# A nanobody against the reductase component of 4-hydroxyphenylacetate 3-monooxygenase

The surface our binder covers is a stretch of β-strands and neighbouring loops, with hydrophobic side chains set among charged ones. It belongs to the reductase component of 4-hydroxyphenylacetate 3-monooxygenase from Pseudomonadota. Every structure and binding outcome we discuss is computed, and none is measured.

Here is the target: MNDTPLKDDMLQAMRRLAKSVTIITTSNGQQRFAMSATAVDSLSTEPPSLLICVNKTASLHAVLDAGADFCVNILGLQQEELSHLCSGPIKGEARFQRGDWRQSEDGIPYLADAQSAILCQQDGKFSYGTHSIFIGRIRQIHNSEEITPLVYLNGAYTTTAATPLAVAG

And here is the starting nanobody: EVQLVESGGGLVQAGESLRLSCAASGSIAGAPLVGWYRQPPGKQREGVAAIIRGTIIAYAESVKGRFAISKANAKNTVYLQMNSLRPEDTAVYYCKVLGLNAEYWGQGTQVTVSS

Modelled complex:
């Protein structure tokens, strides 16, 4: 089977997958790093844990590869500008010029007004293809009171419907 | 509660192979993560290979192409085939099962690779 058509089909399939937008943040003790990401998923509730998939070419990949802890910052509707900033051509500390960034006791940046800021201790590092999978053991969570997530779908930012769909039962 | 028992460790020469087994006392079929970690002498425990969400097989960079993880759900057993062993693979190898509600570790099995 020709891998090029399948790769293109995969990319098209992924455009249909609605995802909450996050910013992953970390530090090497001297510099802070931020990257917009959608490849985040829960893993277990005991211990509370998640995983992230990070392209090996991303600047923060080397920091995570060295064992750094990290934060998953789930963005709200009003934070689309931050997502653009952390996925665009601007690199390094300049990515932290917008947003209410704070620092955890362990020196990890987190977004104080995120939908959720999930502070993780790294608990596993594995490679697959172009990406590394990092397991995060959740240590601290900061949640906003209202749930108003920023969504990425078909190459564009959007949101959830105003009226929830009926729940079965 | 799931108990994990590793076997198959030992002393081998560089270039040789070993196969580790991890027998679980209960079902591992639905576990979010089933894998192998190792602790080299004087170093922190590190991930080696994992089966994530039952289907994603991933490895530490240092072992890709040499090690292969598998599981047999009917036997509640996880395997690690270790080929082309190197002295830096020397470590205590631990089986890990991360269930939805609990984390389980084996007692570890020593692998020593002499040059």
């Amino acid at each position: 089977m020709n891998d090029t058509p399948l790769k293109d089909d995969m990319l098209q399939a992924m455009r249909r997958l609605a995802k909450s937008v996050t910013i992953i943040t970390t530090s090497n003790g001297q510099q802070r790093f931020a990257m917009s990401a959608t490849a985040v998923d829960s893993l277990s509730t005991e211990p509370p844990s998640l995983l992230i998939c990070v392209n090996k070419t991303a600047s923060l990949h080397a920091v995570l590869d060295a064992g750094a802890d990290f934060c998953v910052n789930i963005l709200g509707l009003q934070q689309e500008e931050l997502s653009h900033l952390c996925s665009g051509p601007i690199k390094g500390e300049a990515r932290f010029q917008r947003g209410d960034w704070r620092q955890s006791e362990d020196g990890i940046p987190y977004l104080a007004d995120a939908q959720s800021a999930i502070l993780c201790q790294q608990d596993g590092k594995f490679s697959y293809g172009t990406h590394s999978i990092f397991i995060g053991r959740i240590r601290q969570i900061h949640n906003s009171e209202e749930i108003t997530p920023l969504v990425y779908l078909n190459g564009a930012y959007t949101t959830t419907a105003a009226t929830p769909l009926a729940v079965a039962g | 509660e799931v108990q994990l028992v590793e076997s198959g460790g030992g002393l081998v020469q560089a270039g040789e192979s070993l196969r580790l087994s991890c027998a679980a006392s209960g079902s591992i079929a639905g576990a979010p993560l089933v894998g192998w970690y190792r602790q080299p002498p004087g170093k922190q425990r590190e991930g080696v290979a994992a089966i994530i969400r039952g289907t994603i097989i991933a490895y530490a960079e240092s072992v890709k192409g040499r090690f292969a993880i598998s599981k047999a759900n009917a036997k509640n057993t996880v395997y690690l085939q270790m080929n082309s062993l190197r002295p830096e693979d020397t470590a205590v190898y631990y089986c890990k099962v991360l269930g939805l509600n609990a984390e389980y570790w084996g007692q570890g099995t020593q692998v020593t690779v002499s040059s």

Numbering runs sequentially along each chain, with no antibody scheme. The binder's CDR1 and CDR2 meet target L43, F126, I133 and I135, while CDR3 follows target residues 44 to 47. Each candidate mutates the running best and is compared with it.

## A102L

What happens to predicted binding with A102L is that it drops sharply. This CDR3 alanine makes a backbone-to-backbone hydrogen bond with target E46. With leucine, the model cannot place the binder reliably, so we can only suspect that bulk is awkward where the chains run so close.

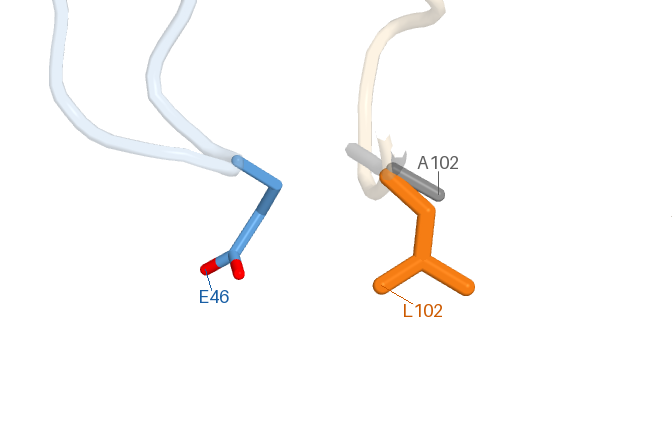
A102L beside target E46, with the old side chain gray, the new one orange and target residues blue. Dashes in these pictures mark polar contacts in a single prediction; the discussion ignores those that don't recur across predictions.

## I52L and I57F

Basically, I52L with I57F pushes predicted binding far downward. In CDR2, I52 rests against target I133, and I57 grazes target Y128. Both stay hydrophobic but change shape, and no dependable pose emerges. Either could be responsible.

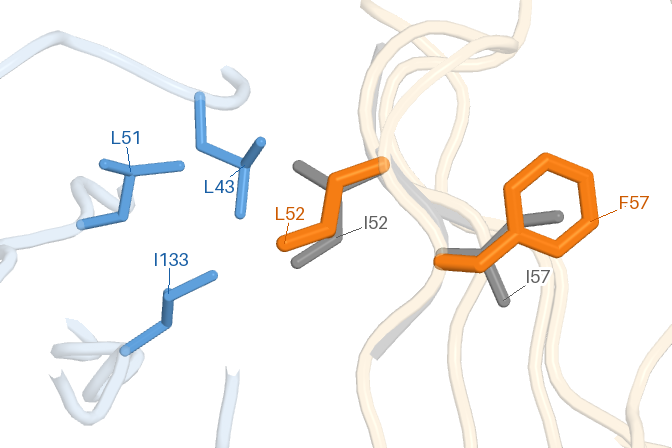
I52L and I57F with target L43, L51 and I133.

## Y59L and N101V

Under Y59L and N101V, modelled binding is much worse. Y59 in CDR2 pairs its backbone with target S127, while N101 in CDR3 brushes target S44, T45 and E46. Both lose polar groups, but the new complex is too uncertain to tell us which loss matters.

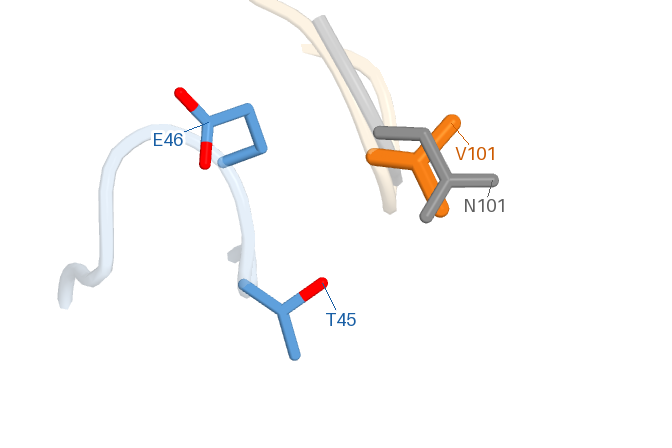
N101V near target T45 and E46.

## P32S and R53P

With P32S and R53P, predicted binding goes down. P32 in CDR1 leans on target L43. R53 in CDR2 forms a salt bridge with target D41 and a hydrogen bond to the backbone of S42. Proline can supply neither and also constrains the loop, though without a trustworthy pose the cause stays open.

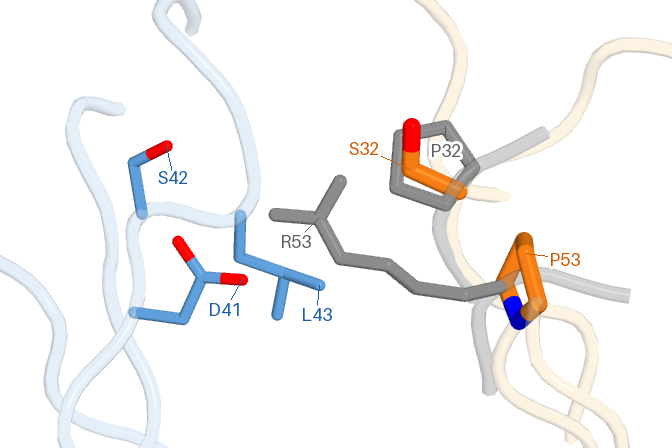
P32S and R53P, laid onto the earlier pose, with target D41, S42 and L43.

## G99T and L100S

G99T with L100S pushes predicted binding upward. Before and after, both CDR3 positions make backbone hydrogen bonds with target S44, and position 100 also bonds with T45, so the contacts don't explain the gain. Threonine may steady the loop, or serine may suit these polar neighbours. We carry both forward.

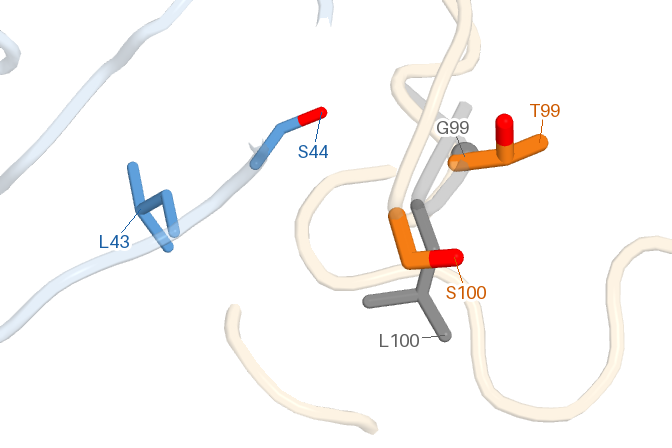
L100S and G99T beside target L43 and S44.

## A102R

Under A102R, computed binding is worse. You might expect arginine to pair with the acidic target E46, but it only keeps the backbone bond alanine already makes. Together with the leucine result, this suggests that the position prefers a small side chain.

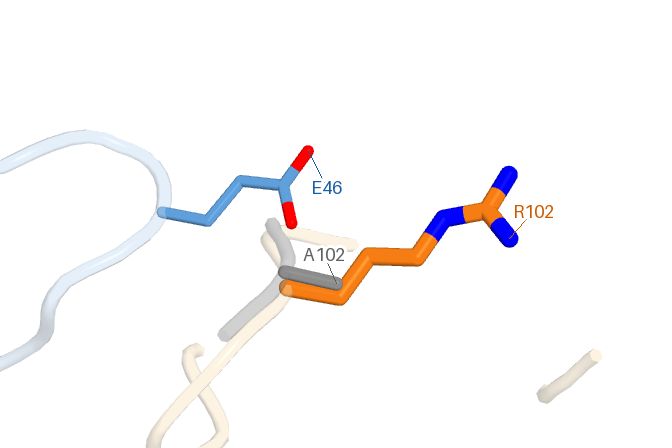
A102R beside target E46.

## A58G

What happens to predicted binding with A58G is that it goes up. The CDR2 alanine sits against target F126, whereas glycine only skims F126 and S127. Why would less contact help? Perhaps losing the methyl group lets the backbone settle next to the bond between binder Y59 and target S127. G58 joins the running best.

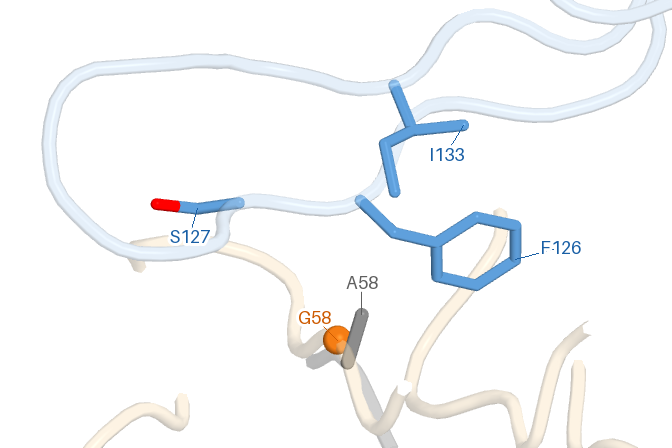
A58G with target F126, S127 and I133.

## P32K and R53L

Basically, P32K with R53L moves predicted binding upward. Lysine keeps proline's contact with target L43, plausibly through its hydrocarbon stem. Leucine gives up arginine's bonds to target D41 and S42, and lightly touches D41, L43 and L51.

Elsewhere, binder I52 gains contact with target F126, while binder L98 loses target P47. The new packing may outweigh the lost salt bridge, but we cannot credit either mutation alone. Both are kept.

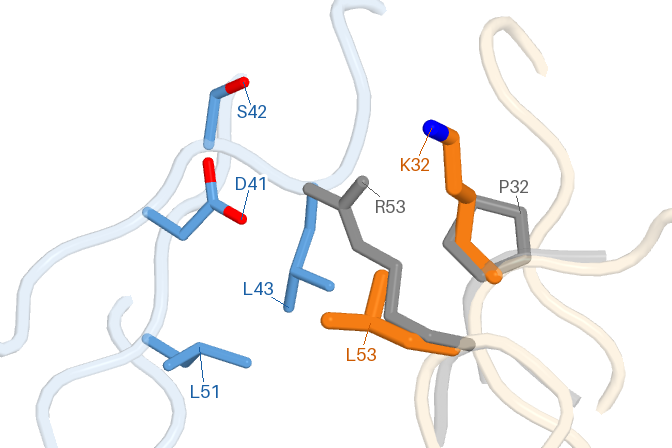
R53L and P32K with target D41, S42, L43 and L51.

## L98I and E103D

Under L98I and E103D, modelled binding is far worse. In CDR3, L98 lies against target L43 and S44, while E103 contacts target P47 and forms a salt bridge with R137. These mutations look conservative, yet the model finds no convincing pose. Isoleucine branches closer to the backbone and aspartate has a shorter reach, so either might spoil a close fit.

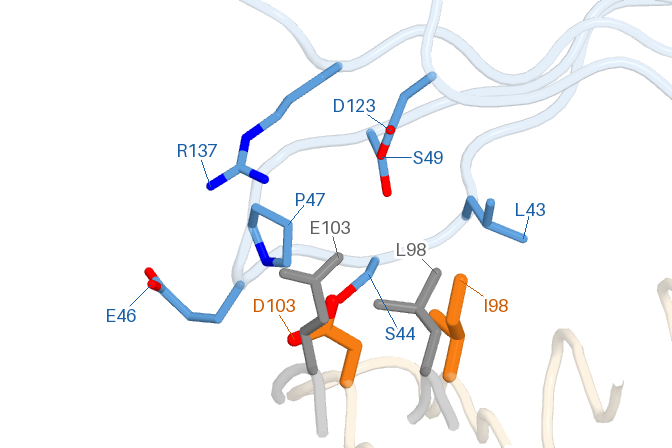
E103D and L98I with target L43, S44, E46, P47, S49, D123 and R137.

## A50V and N101Y

With A50V and N101Y, predicted binding falls steeply. Position 50 in CDR2 still meets target F126, and tyrosine, like asparagine, only brushes target residues 44 to 46. But binder I52 loses its contact with F126. Valine may crowd that ring, although the tyrosine could share the blame.

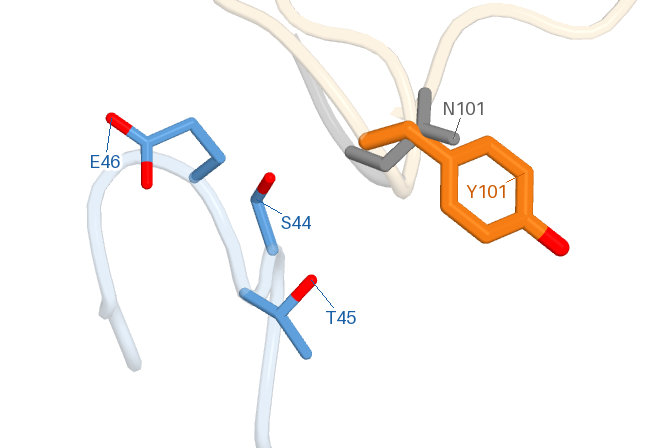
N101Y near target S44, T45 and E46.

## K32I and N101Y

K32I with N101Y pushes predicted binding a long way down. Isoleucine seems a natural replacement for lysine against target L43, but no reliable pose results. Since tyrosine again replaces the asparagine beside target residues 44 to 46, we cannot judge isoleucine separately.

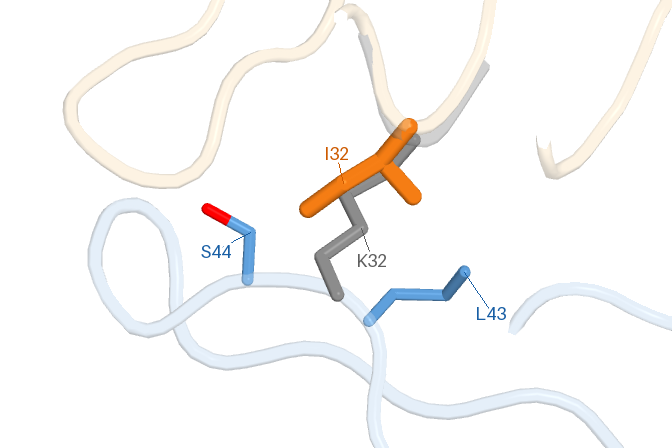
K32I, laid onto the earlier pose, with target L43 and S44.

## N101L and A102H

Under N101L and A102H, computed binding is much worse. Leucine keeps asparagine's faint contacts. Histidine loses alanine's backbone bond to target E46 and merely grazes S44 and E46. That fits a preference for a small residue at 102, though leucine may contribute too.

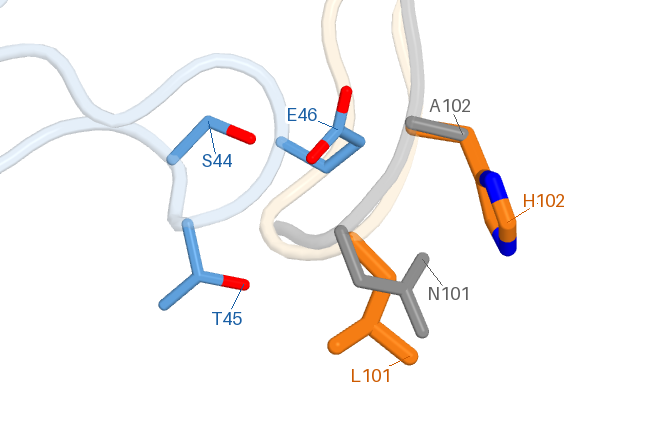
N101L and A102H with target S44, T45 and E46.

## Y59I and S100H

What happens to predicted binding with Y59I and S100H is that it goes down. Position 59 keeps its backbone bond with target S127, and position 100 keeps its bonds with target S44 and T45. These contacts leave the decline unexplained.

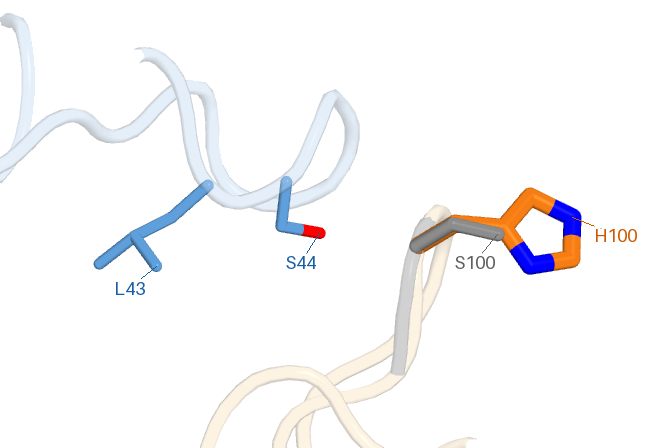
S100H beside target L43 and S44.

## L53I and Y59S

Basically, L53I with Y59S sends predicted binding downward. Isoleucine still skims target L43 and L51 but no longer D41, and serine preserves the backbone bond with target S127. The tyrosine ring may help support CDR2, but it is never changed alone, so that is conjecture.

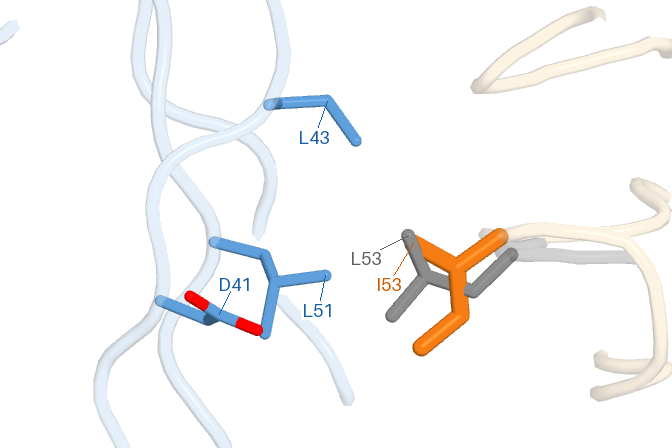
L53I with target D41, L43 and L51.

## L98D

Under L98D, modelled binding is far worse. Leucine covers target L43 and S44, and with aspartate the model cannot settle on a pose. Burying a charge there would be costly. The earlier candidate with isoleucine hints that leucine's shape may matter as well.

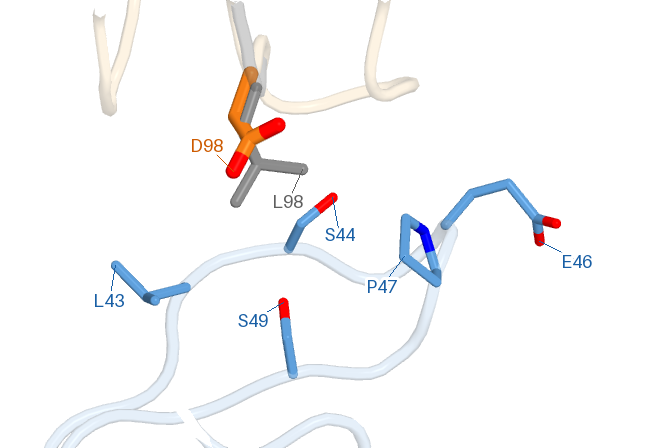
L98D, laid onto the earlier pose, with target L43, S44, E46, P47 and S49.

## N101F

With N101F, predicted binding declines. Phenylalanine touches target S44, T45 and E46 as lightly as asparagine does, so the contacts offer no reason. Valine, tyrosine and leucine also appear here only in losing candidates, which suggests that this polar loop gives hydrophobic bulk little to gain.

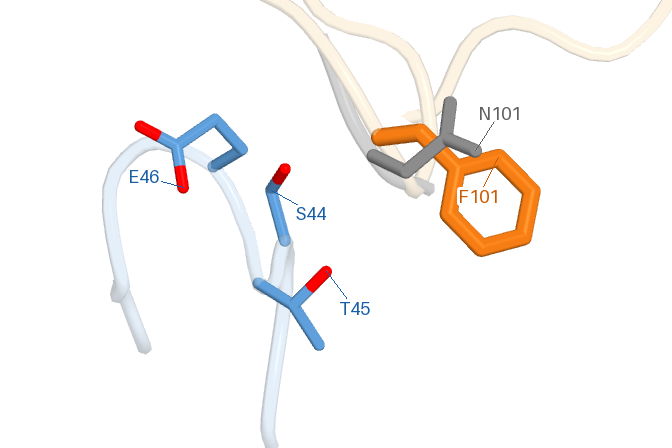
N101F near target S44, T45 and E46.

## G58A and S100K

G58A with S100K pushes predicted binding downward. Lysine keeps serine's backbone bonds with target S44 and T45. Alanine regains its contact with target F126, while binder I52 loses its own. This agrees with glycine's earlier advantage, though lysine may also carry a cost.

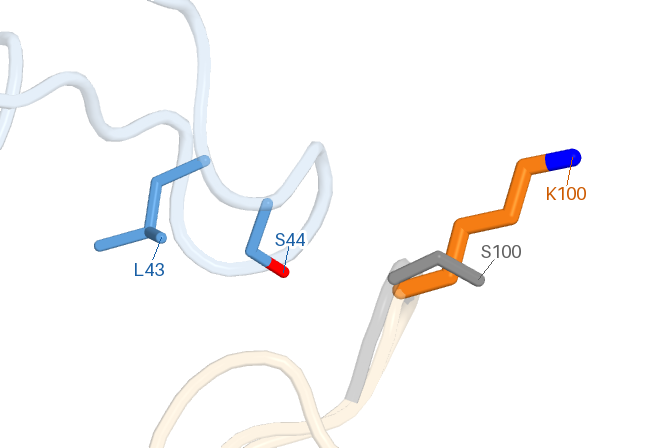
S100K beside target L43 and S44.

## The final design

The best design overall carries P32K, R53L, A58G, G99T and L100S. It is predicted to bind far better than the starting nanobody, with moderate confidence in the modelled interface.

Here is its sequence: EVQLVESGGGLVQAGESLRLSCAASGSIAGAKLVGWYRQPPGKQREGVAAIILGTIIGYAESVKGRFAISKANAKNTVYLQMNSLRPEDTAVYYCKVLTSNAEYWGQGTQVTVSS

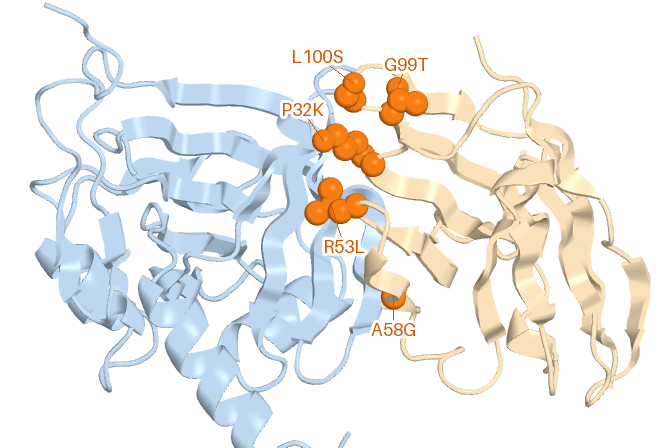
The final complex, with the target pale blue, the binder pale orange and side chains that differ from the start as orange spheres.

## What this target wants

Around target F126 and I133, the predictions favor a snug hydrophobic fit, with binder Y37, A50 and I52 making the contacts and glycine at 58. Alongside, binder L33 covers target I135, and I56 meets target Y128. Y59 pairs its backbone with target S127, and every candidate replacing it fares worse, always with a second mutation.

At target L43, they favor leucine at binder position 98, and K32 together with L53, even at the price of the salt bridge to target D41.

Along target residues 44 to 46, they favor backbone hydrogen bonds from compact residues, namely T99, S100 and A102, with polar N101 between them. The modelled salt bridges join binder E61, K96 and E103 to target K56, D123 and R137, respectively.

The predictions argue against aspartate at 98, hydrophobic or aromatic residues at 101, and larger side chains at 102. They also counsel care with conservative swaps at 50, 52, 98 and 103, each seen only as part of a pair that is expected to bind far worse.